Scientist: The target is flagellar protein FliT from Methylophaga thiooxydans: MSDTDIINQTIQLTLQSIAFAEQAEWEQLQQNEAKRQAMITSLNNLDFDDSDASSMRHQITQLIDLNETLSALCVAERDKMAVEIKHINKGKKATSAYMK

The starting antibody Fv, numbered sequentially along each chain, is: VH: DVQLQESGPSLVKPSQTLSLTCSVTGDSVEYDLWSWIRKFPGNRLEYMGFVYDAEYTHYNPSLKSRISITRDTSKNQYYLDLNSVTTEDTATYYCANNHGDYWGQGTLVTVSA VL: DIVLTQSPATLSVTPGNSVSLSCRASQSVTDLLHWYQQKSHESPRLLIKYASTLESGIPSRFSGSGSGTDFTLSINSVETEDFGMYFCQQRFSLNRTFGGGTKLEIK

Folding the sequences together gives this model.
Amino acid sequence: MSDTDIINQTIQLTLQSIAFAEQAEWEQLQQNEAKRQAMITSLNNLDFDDSDASSMRHQITQLIDLNETLSALCVAERDKMAVEIKHINKGKKATSAYMK
Amino acid sequence: DVQLQESGPSLVKPSQTLSLTCSVTGDSVEYDLWSWIRKFPGNRLEYMGFVYDAEYTHYNPSLKSRISITRDTSKNQYYLDLNSVTTEDTATYYCANNHGDYWGQGTLVTVSA
Amino acid sequence: DIVLTQSPATLSVTPGNSVSLSCRASQSVTDLLHWYQQKSHESPRLLIKYASTLESGIPSRFSGSGSGTDFTLSINSVETEDFGMYFCQQRFSLNRTFGGGTKLEIK
Repeated sequence: MSDTDIINQTIQLTLQSIAFAEQAEWEQLQQNEAKRQAMITSLNNLDFDDSDASSMRHQITQLIDLNETLSALCVAERDKMAVEIKHINKGKKATSAYMK
Repeated sequence: DVQLQESGPSLVKPSQTLSLTCSVTGDSVEYDLWSWIRKFPGNRLEYMGFVYDAEYTHYNPSLKSRISITRDTSKNQYYLDLNSVTTEDTATYYCANNHGDYWGQGTLVTVSA
Repeated sequence: DIVLTQSPATLSVTPGNSVSLSCRASQSVTDLLHWYQQKSHESPRLLIKYASTLESGIPSRFSGSGSGTDFTLSINSVETEDFGMYFCQQRFSLNRTFGGGTKLEIK
């Protein structure tokens, strides 16, 4: 699986999670987040070197944008349910946007 | 670098479909989320939606029944189709990537009988 | 929809003076707010991302602050090329919305 494929699948899973969060479908969100977390682990293990293409930078920028939206939605819904917000790290938004 | 260019008609009659093309150079259309935004007379901006692929699009709810955003990776283009236009759809239409750091120059579309 | 209210609608300033532009959201958008500049006959230009991060290539006289519902764009020592429209955009929801804009014009 190429680096571009891993990033693309993570974007797709993030879009799916955003849709579930917006519809308050928390069980489906939880299942999807398990898949997405596995992909994020694969992303974190990639060795990004000088061979990075401009396209990978654009994909990563879009993933970060979407992960920010997902994180904000999850925090907002938890606050509405009187659930404490756990350990959200804005500096590592792509990997810590959801609660464990 | 990435460049975007809108193309299409400048005049569309009421009840017709407005169809615009965004041509992307400097990167592949498959590696970003691609948006359409319009600016009405009076300087109001409206986000219309984005396309990522055939399975993942997002449309502004106010346009949902009339809008389609699609892409063609072989031509490196993406498209706006807005059905059943009225004079209220007169605006300057922009293509942009979803992050908002690349924009086309904009194209004015007038809807008039 | 998340409504963004920008004030003032028009701001007249003599070049060299400093200004602040306000954007208020109808609900918290966290720090997921971008600022754009649009000069006459040009496309919008991204200035500030995520409330306070300056976009590459933007002069350091521009800065952003705020989170939640209240946001400010500041321009220290306005230059003649800074005149035009300024828009905020929330990115909390995929249904992005823009503020109504502030026109910065020469006094």

All structures and effects here are computed predictions, with no experiment behind them.

What happens with heavy p.Asn98Leu, light p.Leu32Ile and light p.Arg96Tyr together?

Colleague: They are predicted to be severely damaging, so the starting antibody remains the working design. Originally, light Leu32 rests against target Glu68, while heavy Asn98 and light Arg96 only graze target Gln62 and Thr69. The variant has no reliable placement, and those modest contacts don't explain why.

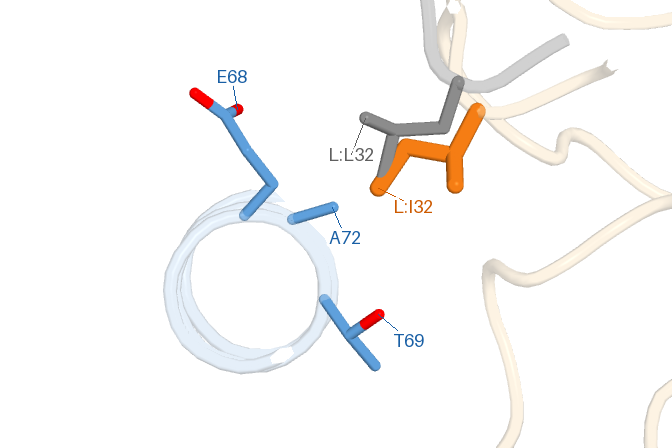
Light p.Leu32Ile is shown near target Glu68, Thr69 and Ala72, with the old side chain gray, the new one orange and target residues blue. Only one of the repeated predictions is pictured each time, with dashes for its possible hydrogen bonds; the text counts only contacts that most of the models share.

Scientist: What about light p.Ser93Arg, in CDR-L3?

Colleague: Predicted affinity is higher, and this becomes the working design. Serine hardly reaches target Glu22, whereas arginine lies against both Glu22 and Leu73, so length and positive charge probably suit this spot. Light Leu94 also gains contact with Glu22, and light Arg96 forms a salt bridge with target Asp65, although heavy His99 loses its hydrogen bond to that aspartate.

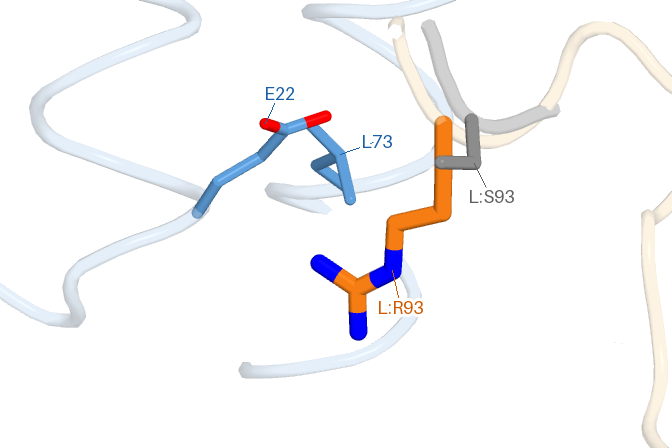
Light p.Ser93Arg is shown with target Glu22 and Leu73.

Scientist: And heavy p.Tyr31Asn, p.Asp32Gly and p.Tyr56Phe?

Colleague: The set is predicted to stabilize the complex, and all three are carried forward. In CDR-H1, Tyr31 leans on target Thr4, Ser55 and Gln59; the smaller asparagine keeps Gln59 and hydrogen-bonds to Asn8 and Ser55. Gly32 gives up aspartate's hydrogen bond to target Gln62. In CDR-H2, Phe56 adds target Gln16 to tyrosine's contacts with Gln12 and Leu15. Heavy Asp27 and Tyr52 also gain hydrogen bonds. A closer polar fit may be responsible, but no single change can take the credit.

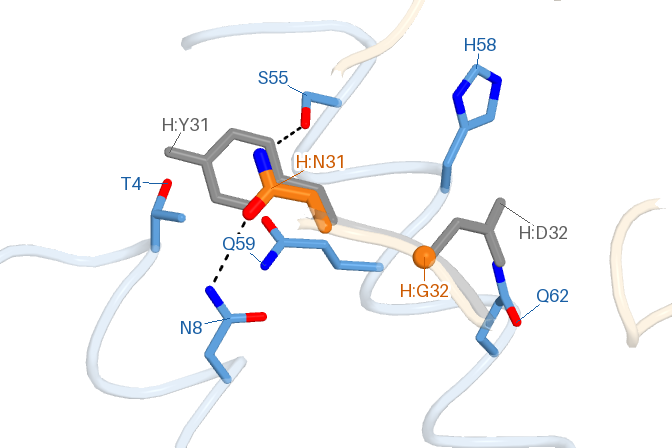
Heavy p.Tyr31Asn and p.Asp32Gly are shown with target Thr4, Asn8, Ser55, Gln59 and Gln62.

Scientist: How do heavy p.Phe50Tyr, heavy p.His99Tyr and light p.Phe92Val fare?

Colleague: Together they are predicted to be neutral, and none is kept. Heavy Tyr50 largely loses phenylalanine's contact with target Leu15. Light Phe92 covers target Ala72, Leu73 and Ala76, but valine reaches only Ala72. Heavy Tyr99 adds target Asp65 to histidine's contact with Thr61, which may offset the lost packing.

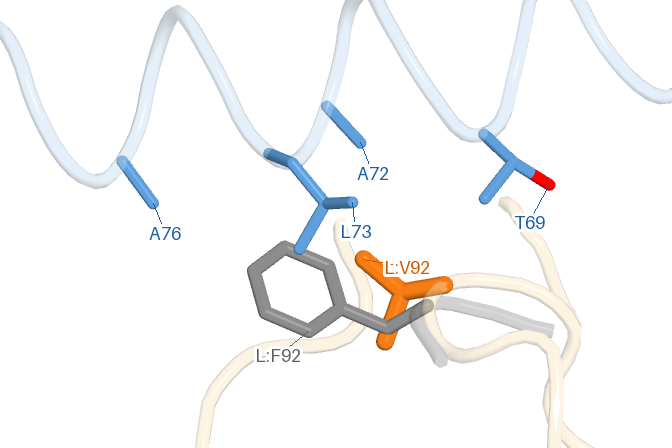
Light p.Phe92Val is shown beside target Thr69, Ala72, Leu73 and Ala76.

Scientist: What do heavy p.Tyr52Phe, p.Asp53Asn and p.His99Asn do?

Colleague: They are predicted to strengthen binding and join the working design. Phe52 loses tyrosine's hydrogen bonds to target Asn8 but packs against it, and still covers Ile11, Gln12 and Leu15, suggesting the ring matters more than the hydroxyl. Asn53 keeps aspartate's hydrogen bond to target Gln12 without the charge. In CDR-H3, His99 simply touches target Thr61, whereas asparagine hydrogen-bonds to its backbone and meets Gln62. The backbone of heavy Glu30 now bonds to Asn8. The individual contributions can't be separated.

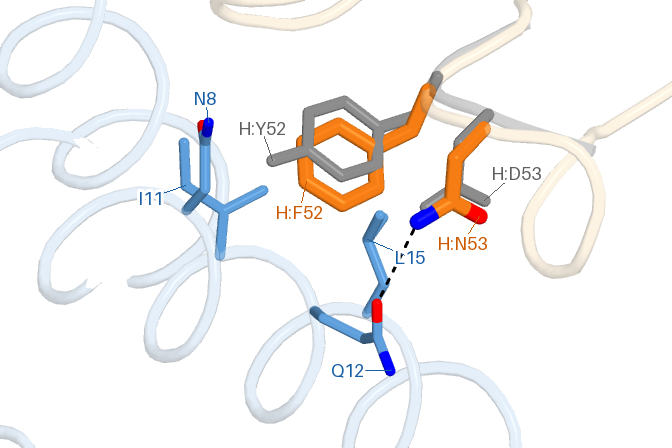
Heavy p.Tyr52Phe and p.Asp53Asn are shown with target Asn8, Ile11, Gln12 and Leu15.

Scientist: What about heavy p.Asn31Arg with light p.Tyr50Phe and p.Leu94Ile?

Colleague: Predicted affinity is about the same, so the working design stands. Heavy Arg31 trades a hydrogen bond to target Ser55 for contact with Thr4. Light Phe50 stays against target Glu68 but lacks the hydroxyl that bonds to Asp65. Light Ile94 keeps target Ile18 and Glu22 while losing Leu15. A new backbone hydrogen bond from heavy Gly32 to target Asn8 may partly compensate.

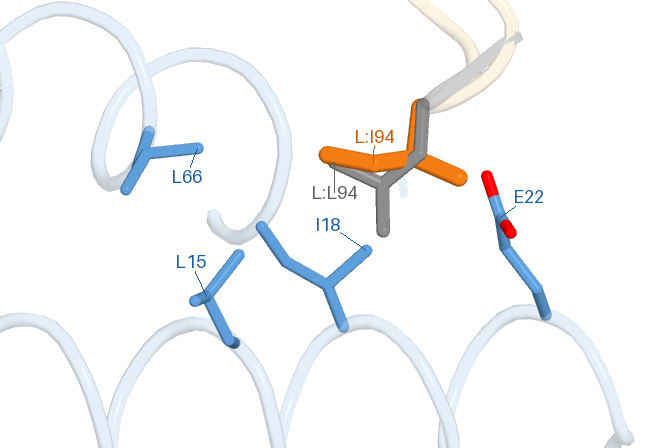
Light p.Leu94Ile is shown among target Leu15, Ile18, Glu22 and Leu66.

Scientist: And heavy p.Asp27Leu alone?

Colleague: It is predicted to be tolerated, with no gain, and is not adopted. Aspartate's hydrogen bond to target Ser55 gives way to leucine packing against Ser55 and His58, apparently an even exchange. Heavy Asn31 and Gly32 gain backbone hydrogen bonds, but Asn99 loses its bond to target Thr61, and heavy Glu30 comes near the like-charged target Asp5.

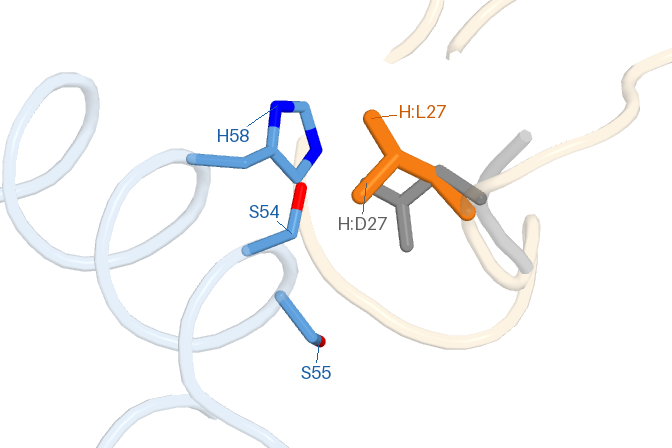
Heavy p.Asp27Leu is shown with target Ser54, Ser55 and His58.

Scientist: What comes of heavy p.Leu33Phe with light p.Arg93Asn and p.Arg96Glu?

Colleague: The combination is predicted to destabilize the complex greatly and is dropped. No trustworthy arrangement emerges, so only the old contacts offer clues. Heavy Leu33 fits against target Gln62 and Leu66, where a ring might crowd. Light Asn93 would have less reach toward target Glu22 and Leu73. Light Arg96 pairs with target Asp65, which glutamate would probably repel. Any of these could contribute.

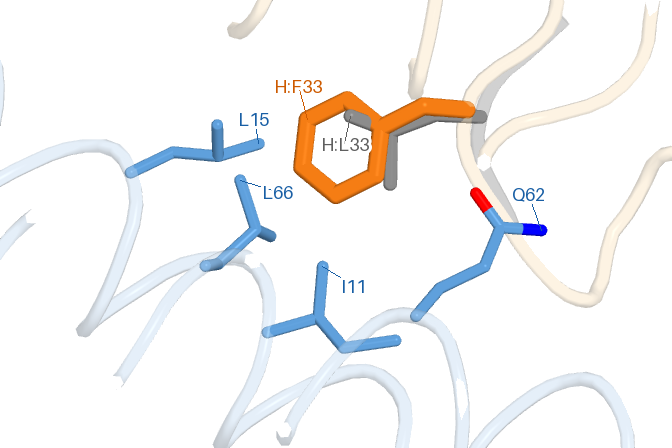
Heavy p.Leu33Phe is shown near target Ile11, Leu15, Gln62 and Leu66, with the variant laid onto the earlier design's pose.

Scientist: What does light p.Val29Ile do?

Colleague: The prediction is neutral, and valine stays. Neither side chain at this CDR-L1 position makes lasting contact with the target, so the extra carbon presumably has little to act on.

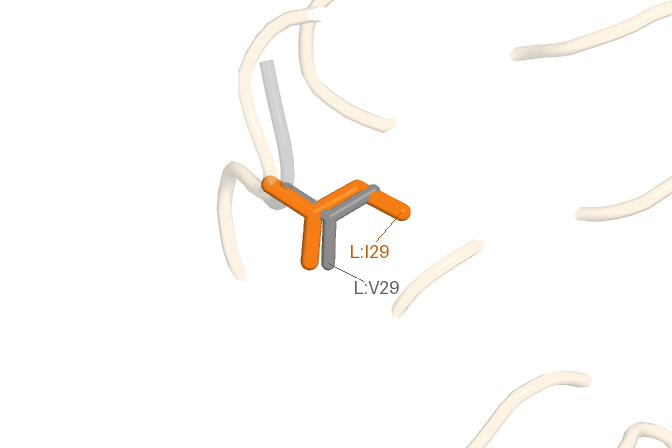
Light p.Val29Ile is shown with no target residue close enough to draw.

Scientist: How about heavy p.Leu33Val, p.Phe52Asn and p.Tyr102Asn?

Colleague: Predicted affinity is far lower, and they are discarded. The antibody has no dependable position on the target. Each change shrinks a packing side chain: Leu33 against target Gln62 and Leu66, Phe52 across Asn8, Ile11, Gln12 and Leu15, and Tyr102 against His58. Losing so much surface at once is a plausible cause.

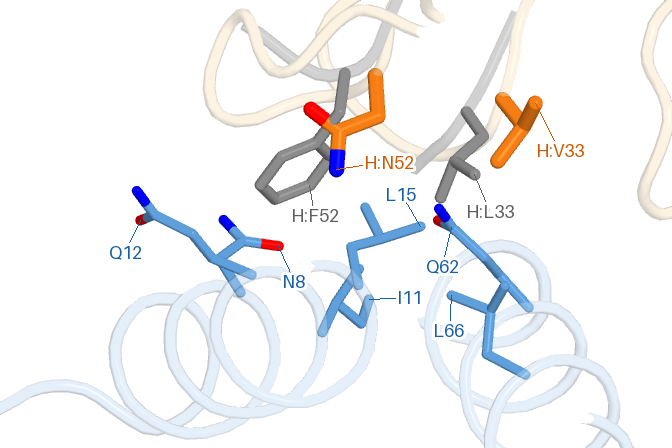
Heavy p.Phe52Asn and p.Leu33Val are shown with target Asn8, Ile11, Gln12, Leu15, Gln62 and Leu66.

Scientist: And heavy p.Phe56Ile with light p.Leu32Asn and p.Arg91Ser?

Colleague: These are predicted to be strongly deleterious and are left out. In the working design, heavy Phe56 covers target Gln12, Leu15 and Gln16, light Leu32 meets Glu68 and Ala72, and light Arg91 forms a salt bridge with Asp65. Serine cannot supply that charge, which makes it a suspect, but the variant gives no credible complex to inspect.

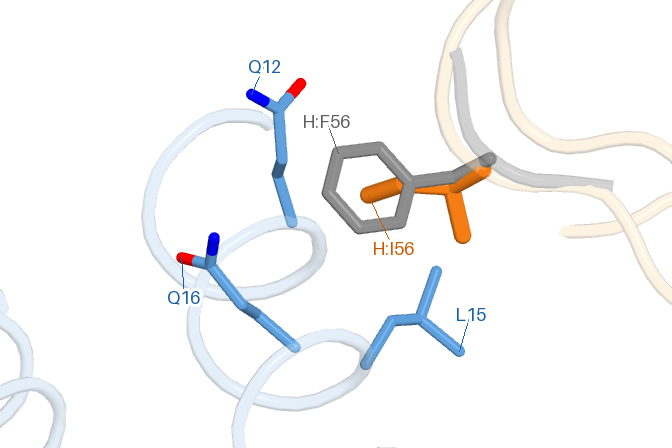
Heavy p.Phe56Ile is shown near target Gln12, Leu15 and Gln16, with the variant superimposed on the earlier design's pose.

Scientist: What happens with heavy p.Asp27Phe?

Colleague: Predicted binding is essentially unchanged, so aspartate remains. Like leucine, phenylalanine replaces the hydrogen bond to target Ser55 with packing on Ser55 and His58. This position seems to accept either kind of contact.

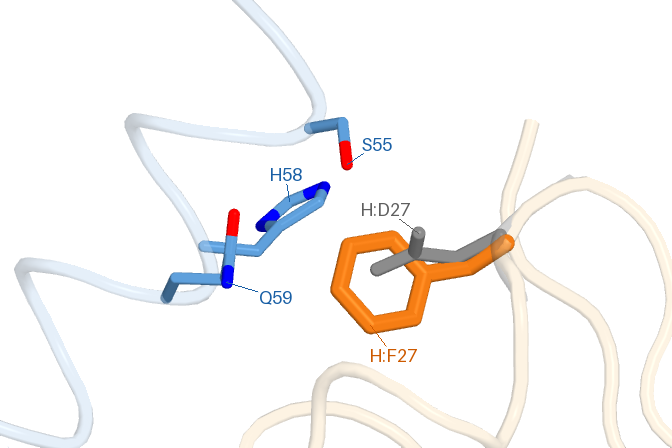
Heavy p.Asp27Phe is shown with target Ser55, His58 and Gln59.

Scientist: And heavy p.Asn98Thr?

Colleague: It is predicted to be neutral and isn't taken up. Both small polar residues merely brush target Gln62, so there appears to be little to gain or lose between them.

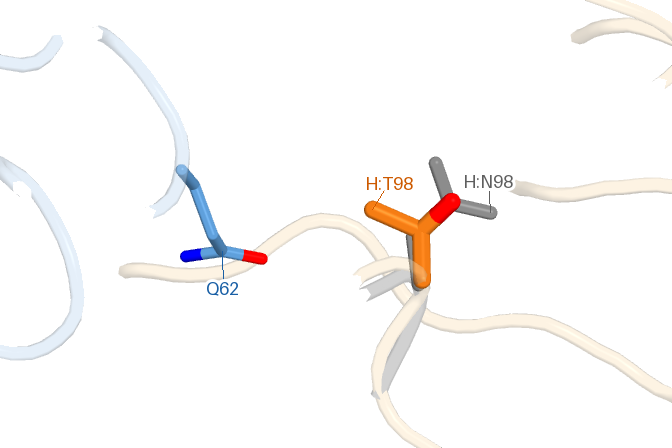
Heavy p.Asn98Thr is shown beside target Gln62.

Scientist: What about light p.Arg96Ser?

Colleague: That is predicted to weaken binding, so arginine stays. It forms a salt bridge with target Asp65 and a hydrogen bond with Thr69, while serine makes no stable contact. Heavy Asn99 also loses its bond to target Thr61. New packing by heavy Asn97 and light Thr30 and Leu32 evidently falls short of compensating. As a lone change, this points to the value of a long, positive side chain here.

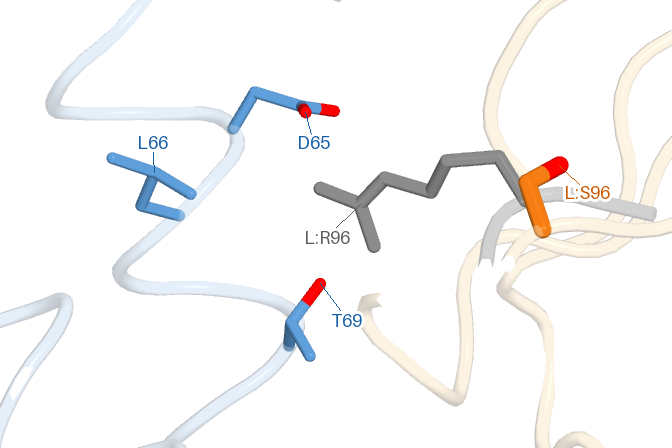
Light p.Arg96Ser is shown with target Asp65, Leu66 and Thr69.

Scientist: How does heavy p.Leu33Lys fare?

Colleague: It is predicted to be highly damaging and is rejected. Leucine packs against target Gln62 and Leu66 and bonds to Gln62 through its backbone. With lysine, no convincing complex forms. The likely reason is that a charged group fits poorly where a hydrophobic side chain meets the target's leucine.

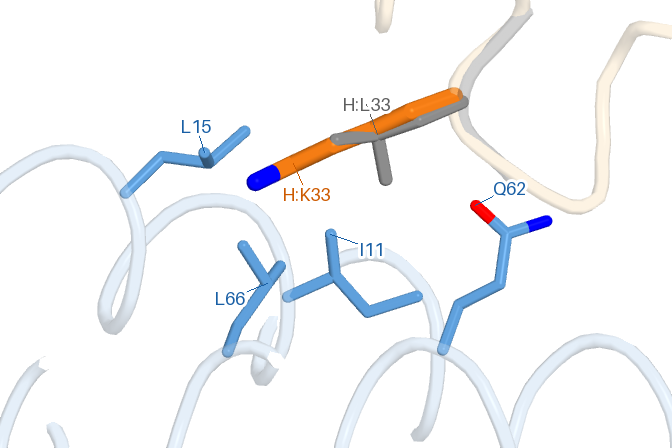
Heavy p.Leu33Lys is shown near target Ile11, Leu15, Gln62 and Leu66, with the variant overlaid on the earlier design's pose.

Scientist: And heavy p.Leu33Thr with light p.Arg93Lys and p.Arg96Leu?

Colleague: Predicted affinity falls sharply, and the working design is unchanged. Heavy Thr33 keeps the backbone bond to target Gln62 and adds a side-chain one, but loses leucine's packing, including Leu66. Light Lys93 scarcely meets target Glu22 and no longer lies against Leu73. Light Leu96 loses arginine's links to target Asp65 and Thr69. All three losses may count.

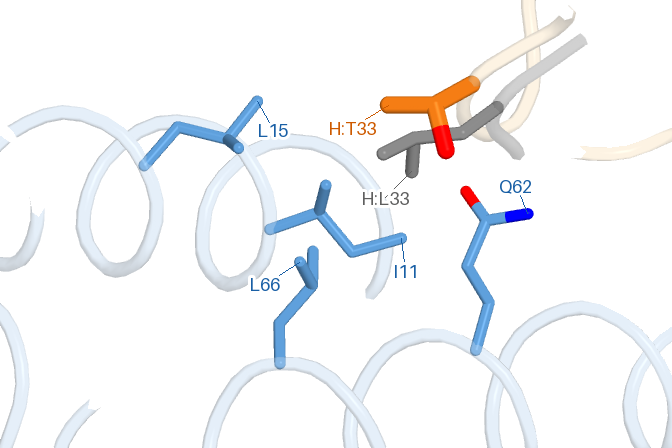
Heavy p.Leu33Thr is shown with target Ile11, Leu15, Gln62 and Leu66.

Scientist: What does heavy p.Phe56Val do?

Colleague: It is predicted to be tolerated without benefit, so phenylalanine is retained. Valine loses target Gln16 but still meets Gln12 and Leu15. The ring thus seems dispensable, which suggests that the light-chain changes did more of the harm in the variant containing heavy p.Phe56Ile.

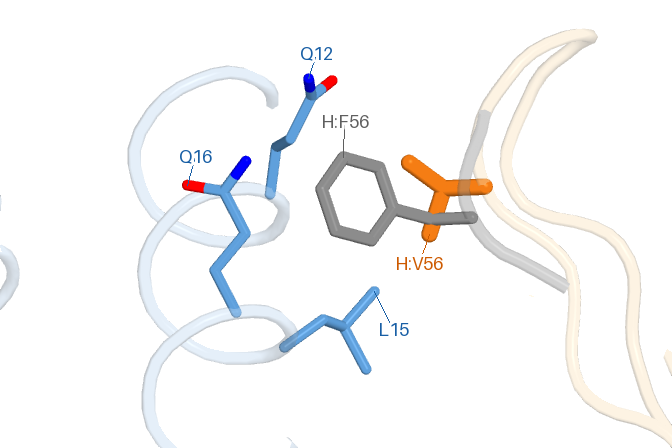
Heavy p.Phe56Val is shown with target Gln12, Leu15 and Gln16.

Scientist: Which design comes out best overall?

Colleague: The one carrying light p.Ser93Arg and heavy p.Tyr31Asn, p.Asp32Gly, p.Tyr52Phe, p.Asp53Asn, p.Tyr56Phe and p.His99Asn. Its predicted affinity is far higher than the starting antibody's, and its interface is modelled with confidence. Its sequence is: VH: DVQLQESGPSLVKPSQTLSLTCSVTGDSVENGLWSWIRKFPGNRLEYMGFVFNAEFTHYNPSLKSRISITRDTSKNQYYLDLNSVTTEDTATYYCANNNGDYWGQGTLVTVSA VL: DIVLTQSPATLSVTPGNSVSLSCRASQSVTDLLHWYQQKSHESPRLLIKYASTLESGIPSRFSGSGSGTDFTLSINSVETEDFGMYFCQQRFRLNRTFGGGTKLEIK

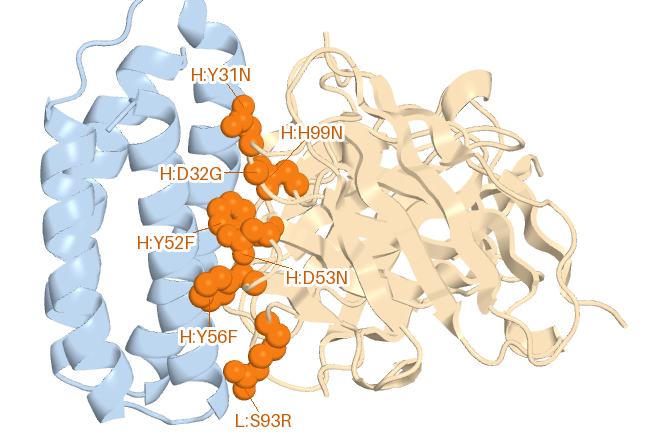
The whole final complex is shown with the target pale blue, the binder pale orange and side chains that differ from the start as orange spheres.

Scientist: So what does this target want from a binder?

Colleague: The predictions favor hydrophobic packing on its helices, with arginines facing its acidic residues. The clearest evidence supports leucine at heavy 33 against target Leu66, arginine at light 96 for Asp65 and Thr69, and arginine at light 93 along Glu22 and Leu73. Combined changes also suggest keeping light Arg91 near target Asp65, an aromatic ring at heavy 52 over Ile11 and Leu15, and small, neutral hydrogen-bonding residues at heavy 31, 53 and 99. Heavy 27 and 56 and light 29 allow some freedom. The predictions argue against putting charge at heavy 33, removing the arginines that pair with Asp65, or shrinking several packing side chains at once.